A methionine on one helix of the target, a DUF4258 domain-containing protein from Mesorhizobium, lay where the two binding elements of a 67-residue minibinder met. Side chains from both the binder's first strand and its first helix gathered around it.

Target sequence: MVRGCDWPKGQATEEIRAIARSDSLTISYKRHAIERIAERNIIMGDVLYVLKTGFVHMEPMETTRAAYKKYAMEGLCPNGGNRTLRVIVVPEKAAVFLKIVSVMWVDEVSTRAGTLNGEDDE

Starting binder sequence: MKIVLEIDVNSPDADLSEEIRRLARIFRRQAKLLAEEEGLDLDEYYGMGFRLDKDENIIRLYFTFNN

Structure prediction before any mutation:
Amino acid sequence: MVRGCDWPKGQATEEIRAIARSDSLTISYKRHAIERIAERNIIMGDVLYVLKTGFVHMEPMETTRAAYKKYAMEGLCPNGGNRTLRVIVVPEKAAVFLKIVSVMWVDEVSTRAGTLNGEDDE
Amino acid sequence: MKIVLEIDVNSPDADLSEEIRRLARIFRRQAKLLAEEEGLDLDEYYGMGFRLDKDENIIRLYFTFNN
């Protein structure tokens, strides 16, 4: 009964993994996410891996659309060594669809000099 | 599986065609890497399509992957 996905974080982990593992998956990337992928030496295979195997540890984030939430899906990935990749995703379960808003290495967010706020301010 | 890149074309930026070409180049490179890593086939001449949604002013680039 969920048009927009409003899951608690534990359920979000399992729901996002299920969507990511579907053969009919559509992944949509915002312009910003593609630019970050290029700038941060991230590859789509690692993004997909984290969507399939990662965890949502943080509470859902607000969007400008009340029916939609953003989730931070995080995990290790095959080409990231010991680094944790965070994928900011807006899921649509009925459409078998994941929209990638941003991607980042977690260690770059917490250690970036001169940054006062979170990822969206950067 | 399908991957999509959305580009908002509402900006009056003089470099819009250059930005589209740059983003498409990045996206294509990523699609090729993904196909190799996942062992999937990428359509060799229509792996990417262009579509402008008249009411949203969004260009969508996409690739479809086959087993």
């Amino acid at each position: 009964m969920v048009r927009g996905c409003d899951w608690p974080k534990g359920q979000a982990t399992e729901e996002i993994r299920a969507i990511a593992r579907s053969d009919s998956l559509t992944i949509s990337y915002k312009r910003h996410a593609i630019e970050r992928i290029a700038e941060r030496n991230i590859i789509m295979g690692d993004v997909l891996y984290v969507l399939k195997t990662g965890f949502v540890h943080m509470e859902p984030m607000e969007t400008t659309r009340a029916a939609y939430k953003k989730y931070a899906m995080e995990g290790l990935c095959p080409n990231g060594g010991n680094r944790t990749l965070r994928v900011i995703v807006v899921p649509e379960k009925a459409a078998v669809f994941l929209k990638i808003v941003s991607v980042m290495w977690v260690d770059e967010v917490s250690t970036r000099a001169g940054t006062l706020n979170g990822e969206d301010d950067e | 599986m399908k991957i999509v890149l959305e580009i908002d074309v509402n900006s009056p930026d003089a470099d819009l065609s250059e930005e589209i070409r740059r983003l498409a180049r990045i996206f294509r490179r990523q699609a090729k890497l993904l196909a190799e890593e996942e062992g999937l086939d990428l359509d060799e001449y229509y792996g990417m399509g262009f579509r402008l949604d008249k009411d949203e002013n969004i260009i969508r680039l996409y690739f479809t992957f086959n087993n």

That methionine, M44, was touched by the binder's I3, F27, Q30 and L34. On one side, binder residues K2, V4 and E6 paired with the target backbone at L25, I27 and Y29, extending a β-sheet. On the other, the binder helix covered the target's I34, I37 and A38, while its E19 and R22 formed salt bridges with target R31 and E35, respectively.

All structures and binding changes described here were computed, not measured. Each round applied mutations to the current lead, the best design up to that point.

## Round 1: L5K/E38M

Our model estimated that L5K/E38M greatly diminished binding, and the starting design was kept. Binder L5 had rested against target I34, and binder E38 against target L48. The variant could not be placed reliably, so its contacts were unknown. Burying a charged lysine beside an isoleucine was a plausible cost, though the two mutations were not separated.

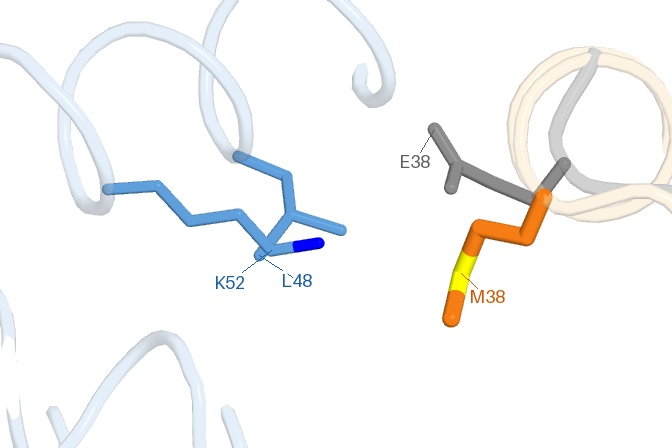
E38M is shown near target L48 and K52 on the earlier design's pose, with the old side chain gray, the new one orange and target residues blue. Dashes in these pictures mark polar contacts in a single prediction; the description keeps to bonds found in a majority of the models.

## Round 2: K2Q/L5F/R22K

Variant K2Q/L5F/R22K behaved in the model as a compromised binder and was set aside. Q2 preserved the backbone hydrogen bonds to target L25 and I27, which need no particular side chain. The larger F5 reached target R31 as well as I34, while binder I3 moved from target M44 to I27 and Y29. K22 lost arginine's salt bridge to target E35. Either the altered packing or the lost ion pair might have contributed.

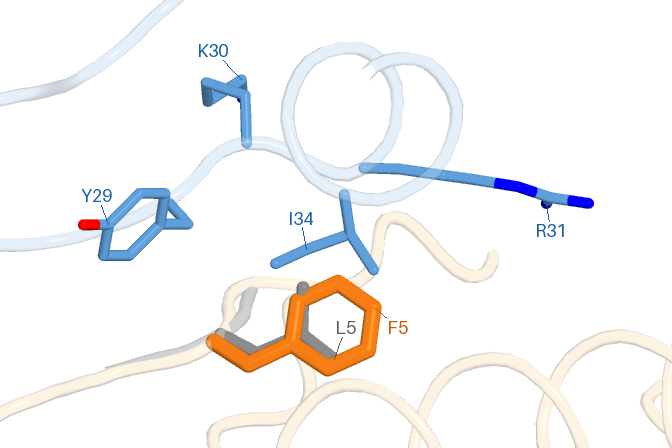
L5F is shown with target Y29, K30, R31 and I34.

## Round 3: I3L/V4I/D15E

For I3L/V4I/D15E, binding was expected to be weaker than the current lead's, so none of the mutations was kept. Leucine, which branches farther from the backbone than isoleucine, shifted binder position 3 from target M44 to I27. I4 maintained the strand pairing and added contact with target T26. Position 15 had no lasting contact in either form, and the interface alone did not identify the cause.

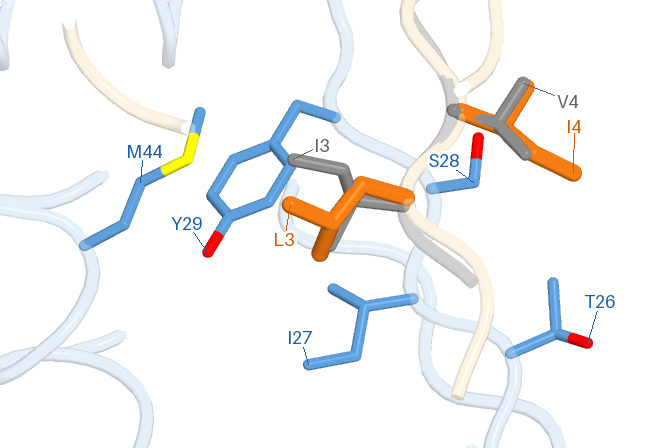
V4I and I3L are shown with target T26, I27, S28, Y29 and M44.

## Round 4: V4M/E37S

In the V4M/E37S variant, predicted recognition of the target was about equal to that of the current lead, which stayed in place. M4 kept its backbone bonds and reached target T26. The short S37 only grazed target G45, giving up a hydrogen bond to N79 but also removing a negative charge from beside D46. These gains and losses may have cancelled.

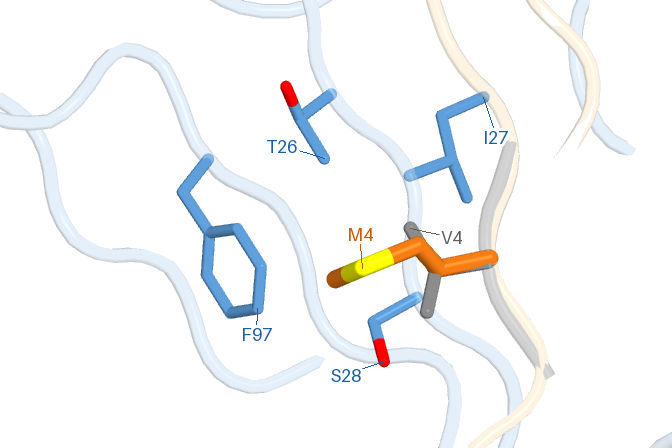
V4M is shown with target T26, I27, S28 and F97.

## Round 5: L5R/Q30K

The prediction for L5R/Q30K was sharply reduced binding, and the variant was dropped. No dependable complex emerged. In the current lead, Q30 lay against target I37 and M44 and hydrogen-bonded to the backbone of I42 and M44. A glutamine amide can both donate and accept hydrogen bonds, whereas lysine only donates. L5R also brought charge to the position facing target I34, so either mutation could have been disruptive.

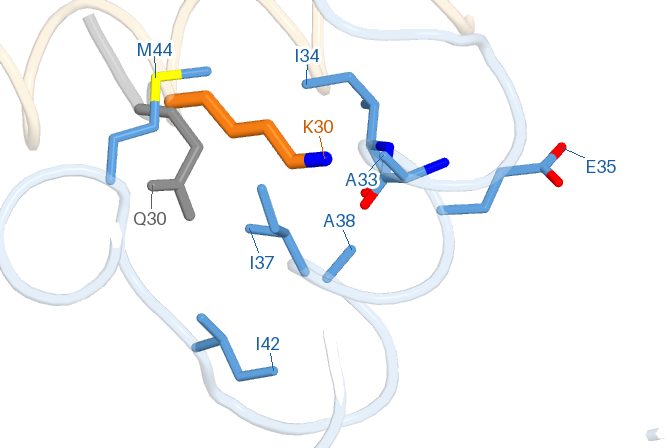
Q30K is laid onto the earlier design's pose among target A33, I34, E35, I37, A38, I42 and M44.

## Round 6: I3M/V4M/Q30I

Our model estimated that I3M/V4M/Q30I weakened binding severely, leaving the current lead unchanged. The bound arrangement was uncertain. Since V4M had been tolerated in round 4, suspicion fell on the other mutations, both at positions touching target M44. Isoleucine could not reproduce the side-chain hydrogen bonds of Q30, and a flexible methionine may have fitted position 3 poorly.

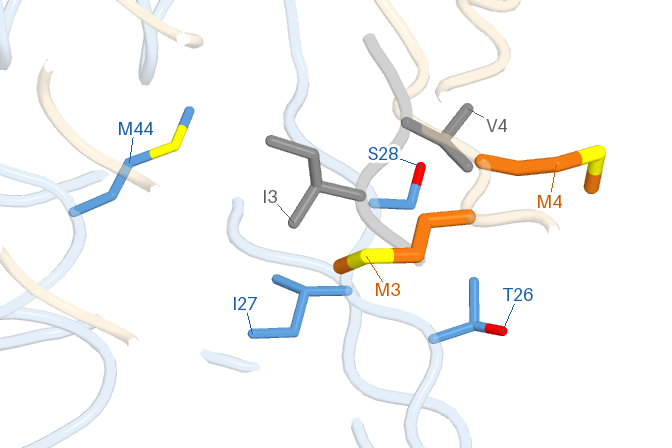
V4M and I3M are laid onto the earlier design's pose beside target T26, I27, S28 and M44.

## Round 7: I3V/R22L

Variant I3V/R22L was modelled as a badly compromised binder and was not retained. V3 held on to target M44 and added I27 and Y29, with no evident packing defect. L22 lost the salt bridge to target E35 and found no replacement. Removing that positive residue seemed the likelier liability, even though arginine had also been close to the like-charged target R31.

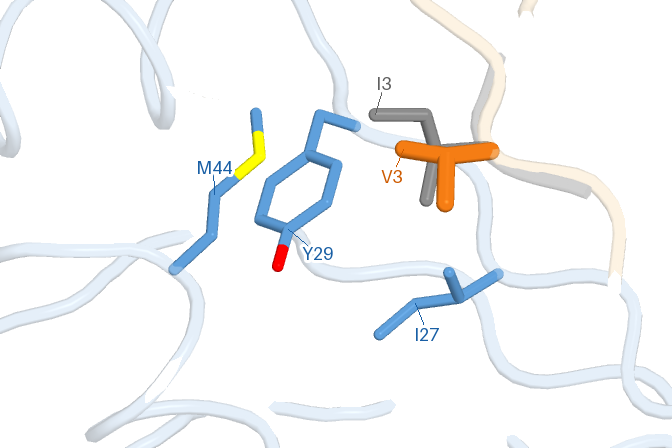
I3V is shown with target I27, Y29 and M44.

## Round 8: I3L/V4I/D41K

For I3L/V4I/D41K, expected binding was on par with the current lead's, and the variant was not adopted. As in round 3, L3 traded target M44 for I27, and I4 reached target T26, which binder K2 now touched too. Position 41 made no persistent contact. The two variants differed only at positions 15 and 41, suggesting that residues outside the interface could sway the prediction.

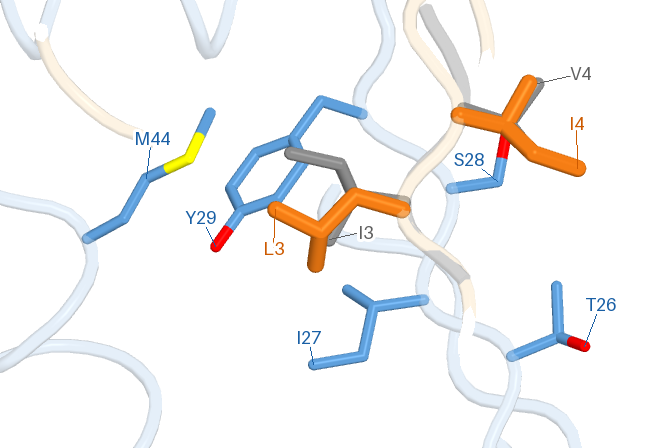
V4I and I3L appear beside target T26, I27, S28, Y29 and M44.

## Round 9: I3S/L23I

In the I3S/L23I variant, computed recognition was far poorer than in the current lead, and both mutations were discarded. The model found no convincing placement. A small, polar serine probably could not replace the hydrophobic contact of I3 with target M44. L23I simultaneously reshaped a side chain that had lain against target R31 and E35, leaving the blame unresolved.

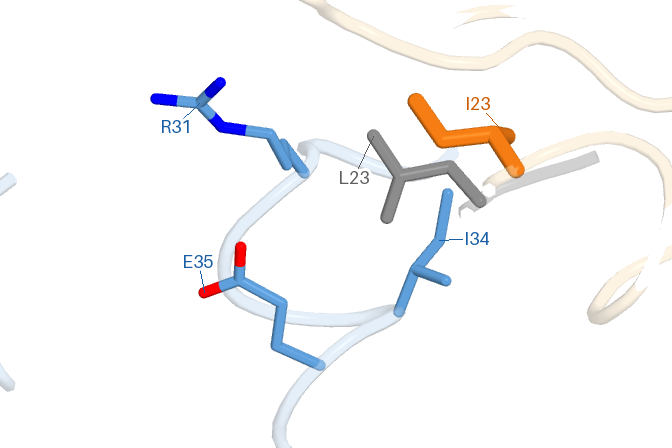
L23I is shown with target R31, I34 and E35.

## Round 10: E6L/L23Y/Q30L

The prediction for E6L/L23Y/Q30L was a large loss of binding, so the current lead stood. Without a trustworthy structure, only the old contacts offered clues. Leucines could supply neither the hydrogen bond from E6 to target S28 nor those from Q30 to the target backbone, and tyrosine may have crowded position 23. Each replacement of Q30 had now accompanied a severe loss, always alongside other mutations.

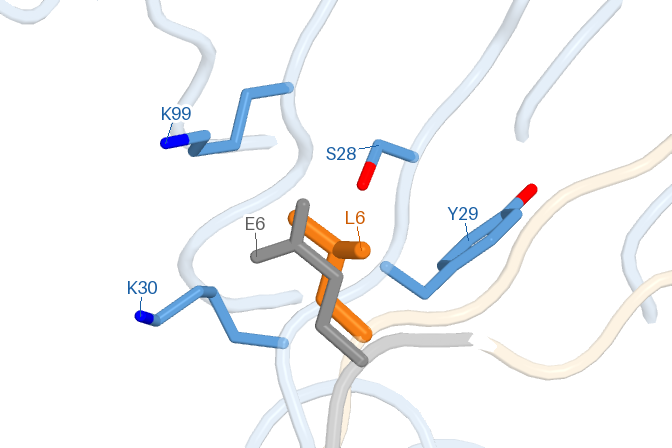
E6L is laid onto the earlier design's pose near target S28, Y29, K30 and K99.

## Round 11: R22K/L23I/E37I

Our model estimated that R22K/L23I/E37I left binding essentially unchanged, and the current lead was kept. K22 lost the bridge to target E35, while I23 exchanged target R31 for I34 and still touched E35. Binder I37 merely brushed target I43, against which binder L33 now settled. The salt bridge thus appeared dispensable here, with position 22 still positive. Tolerance of L23I also pointed toward I3S as the main problem in round 9.

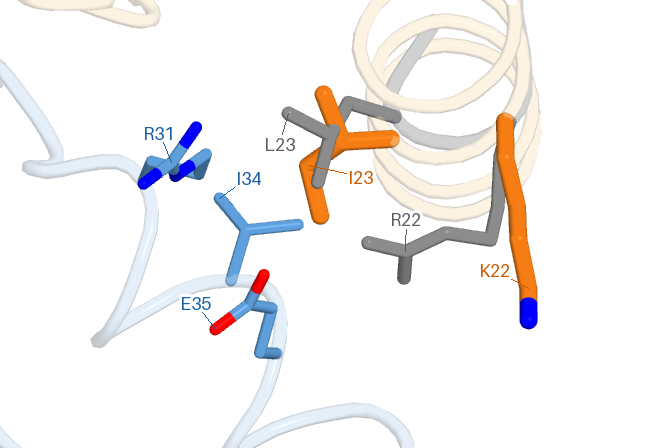
L23I and R22K are shown with target R31, I34 and E35.

## Round 12: I3V/L52Y

Variant I3V/L52Y behaved in the model as an improved binder and became the current lead. V3 retained target M44 and added Y29, and its compact, β-branched shape was of a kind well suited to strands. Binder K2 gained contact with target T26, while binder I26 lost target I34. Position 52 did not engage the target, although tyrosine could have acted through the binder's fold, so neither mutation earned sole credit. The result strengthened the case against R22L in round 7.

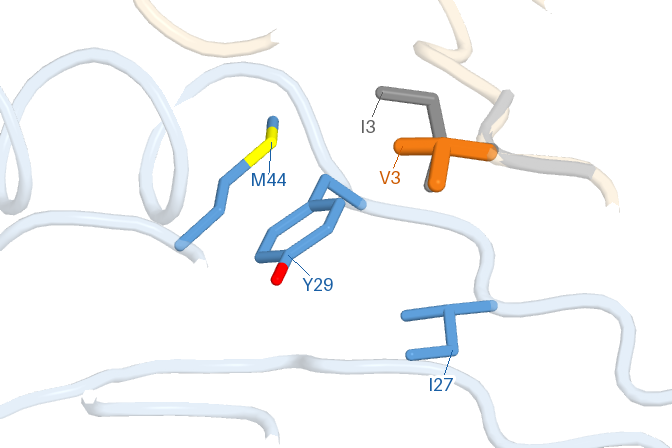
I3V appears beside target I27, Y29 and M44.

## Round 13: V3F/D8R/E37Y

For V3F/D8R/E37Y, binding was expected to be much weaker than the current lead's, and the variant was rejected. F3 touched target I27 but lost Y29 and M44, perhaps because its ring was too large for valine's place. R8 lost aspartate's glancing contact with target E122. Y37 exchanged the hydrogen bond to target N79 for packing against G45 and P78, and binder F27 gained target I34. These new contacts evidently did not compensate.

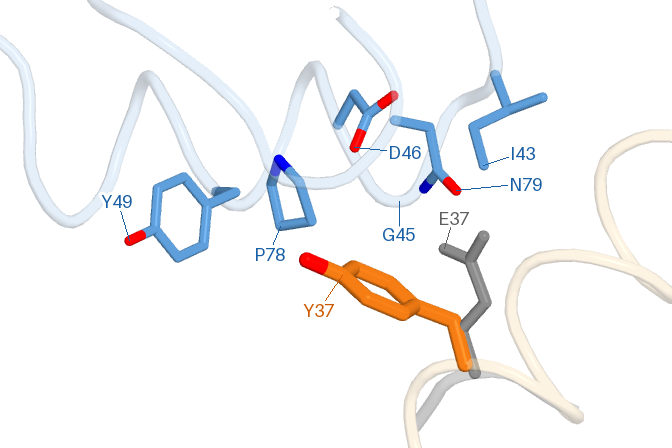
E37Y is shown with target I43, G45, D46, Y49, P78 and N79.

## Round 14: V4L/E6D/L23V

In the V4L/E6D/L23V variant, predicted recognition fell far below that of the current lead, which was retained. No well-defined binding mode was found. Shortening E6 may have put target S28 beyond hydrogen-bonding reach, and shortening L23 may have loosened packing against target R31 and E35. Leucine and aspartate also favor strands less than the residues they replaced, possibly weakening the backbone pairing.

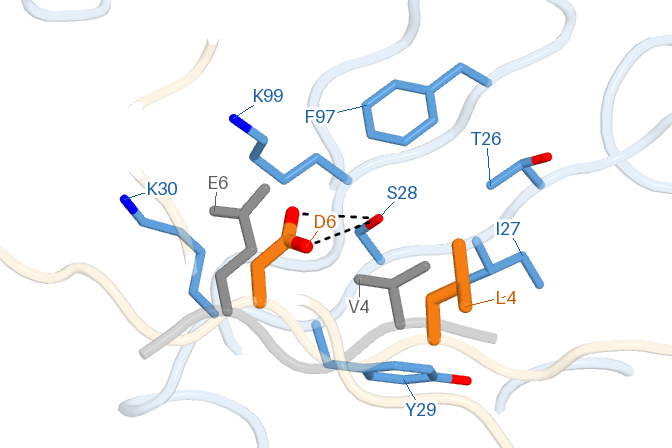
E6D and V4L are laid onto the earlier design's pose with target T26, I27, S28, Y29, K30, F97 and K99.

## Round 15: S17I/K32L/N57K

The prediction for S17I/K32L/N57K was enhanced binding, and all three mutations joined the current lead. None of these positions made sustained contact with the target, before or after. Elsewhere, binder N67 gained a hydrogen bond to target D23, and binder M1 left target L48. An indirect effect on the fold or overall charge was possible, but the contacts did not explain the gain.

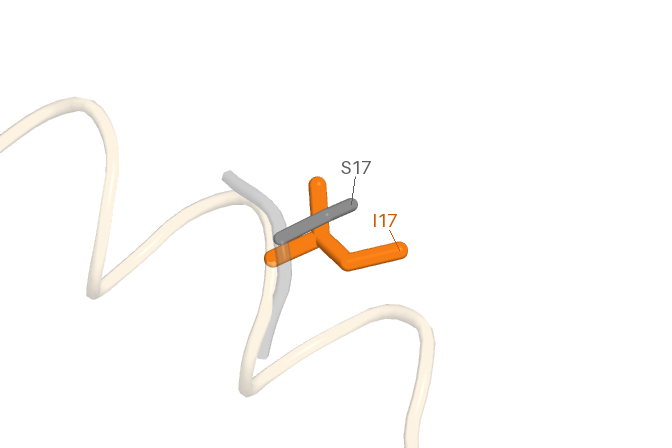
S17I is shown with no target residue near enough to draw.

## Round 16: V4I/S11N/F65L

Our model estimated that V4I/S11N/F65L diminished binding, and it was not carried forward. I4 again added target T26, while positions 11 and 65 remained out of steady contact. However, binder K2, E38 and N67 lost their respective contacts with target T26, L48 and D23, and binder E37 approached the like-charged target D46. Since V4I had been tolerated in round 8, a structural shift from F65L or S11N was a reasonable suspicion.

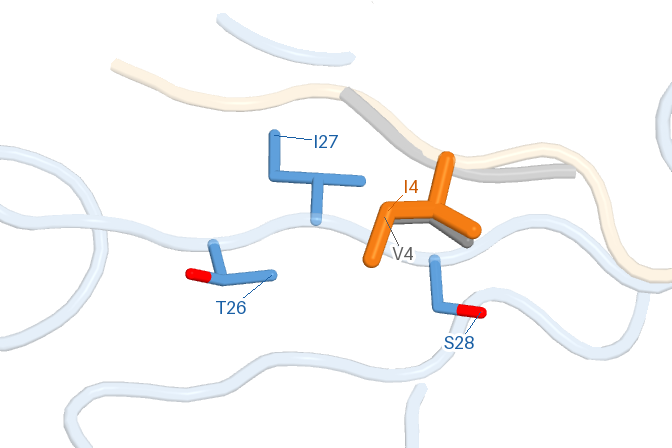
V4I is shown with target T26, I27 and S28.

## Round 17: V4I/Y62W/N66V

Variant V4I/Y62W/N66V was modelled as roughly equivalent to the current lead and did not replace it. I4 kept the strand pairing and reached target T26, while neither position 62 nor 66 engaged the target. Binder L5 lost a contact it had acquired with target Y29, and binder N67 its bond to target D23. Once more, extra packing at position 4 came without a net predicted benefit.

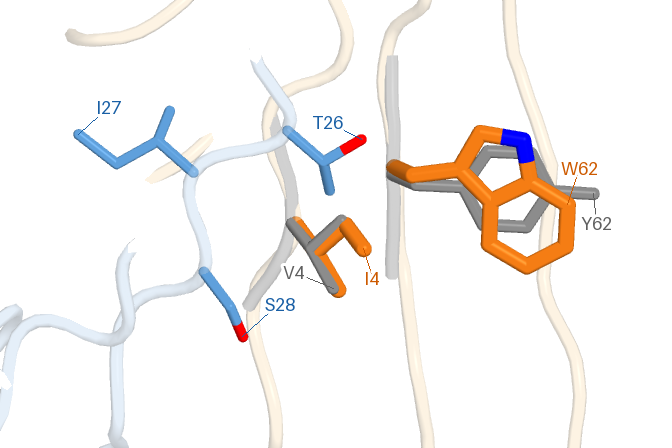
V4I and Y62W are shown with target T26, I27 and S28.

## Round 18: L5Y/L33Q

For L5Y/L33Q, binding was expected to be far weaker than the current lead's, and neither mutation was kept. The model could not settle on a complex. Binder L5 had fitted against target Y29 and I34, whereas L33 had only skimmed target I43. A bulky ring with a polar hydroxyl at position 5 therefore seemed the likelier cause, consistent with the earlier losses when L5 was replaced.

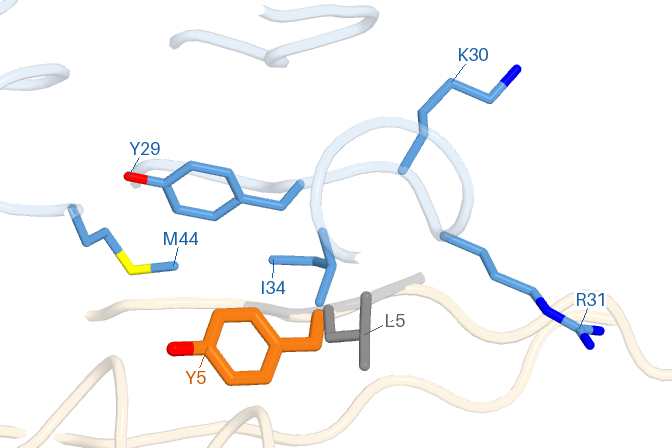
L5Y is shown with target Y29, K30, R31, I34 and M44.

## The resulting design

The best design was the variant from round 15, which carried I3V/S17I/K32L/L52Y/N57K and was predicted to bind far better than the start, through a confidently modelled interface.

Final binder sequence: MKVVLEIDVNSPDADLIEEIRRLARIFRRQALLLAEEEGLDLDEYYGMGFRYDKDEKIIRLYFTFNN

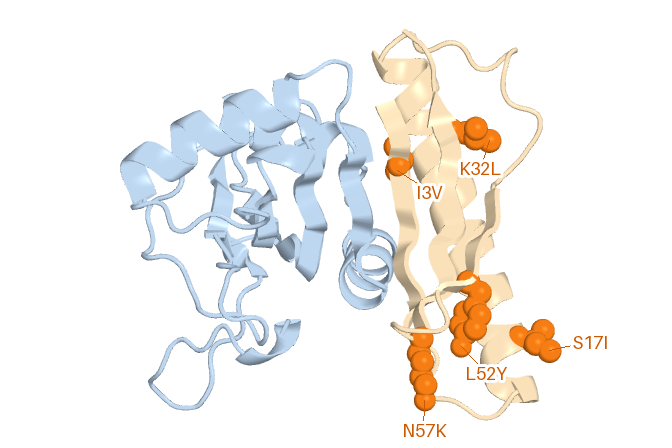
The final complex is shown with the target pale blue, the binder pale orange and side chains that differ from the start as orange spheres.

The predictions favored a binder that paired its first strand with the target through positions 2, 4 and 6, with modest aliphatic side chains between them. Valine at position 3 met target I27, Y29 and M44, and leucine at position 5 met Y29 and I34. Position 4 could accept isoleucine or methionine without evident advantage over valine. Glutamate at position 6 reached target S28 and, in the final complex, K99.

Along the helix, the favored arrangement placed hydrophobic F27 and L34 against target M44, with the amide of Q30 bonded to the neighboring target backbone. Leucine or isoleucine served at position 23, and binder I26 covered target A38. Binder E19, R22 and E38 complemented target R31, E35 and K52, while position 37 tolerated serine or isoleucine. Most retained mutations lay outside the interface, so the supporting fold also appeared worth exploring.

Because mutations always came in groups, the things to avoid remained inferences. The predictions disfavored designs with a charged or aromatic residue at position 5, serine, methionine or phenylalanine at 3, a shortened or nonpolar side chain at 6, leucine at 22, tyrosine or valine at 23, or any tested substitute for glutamine at 30.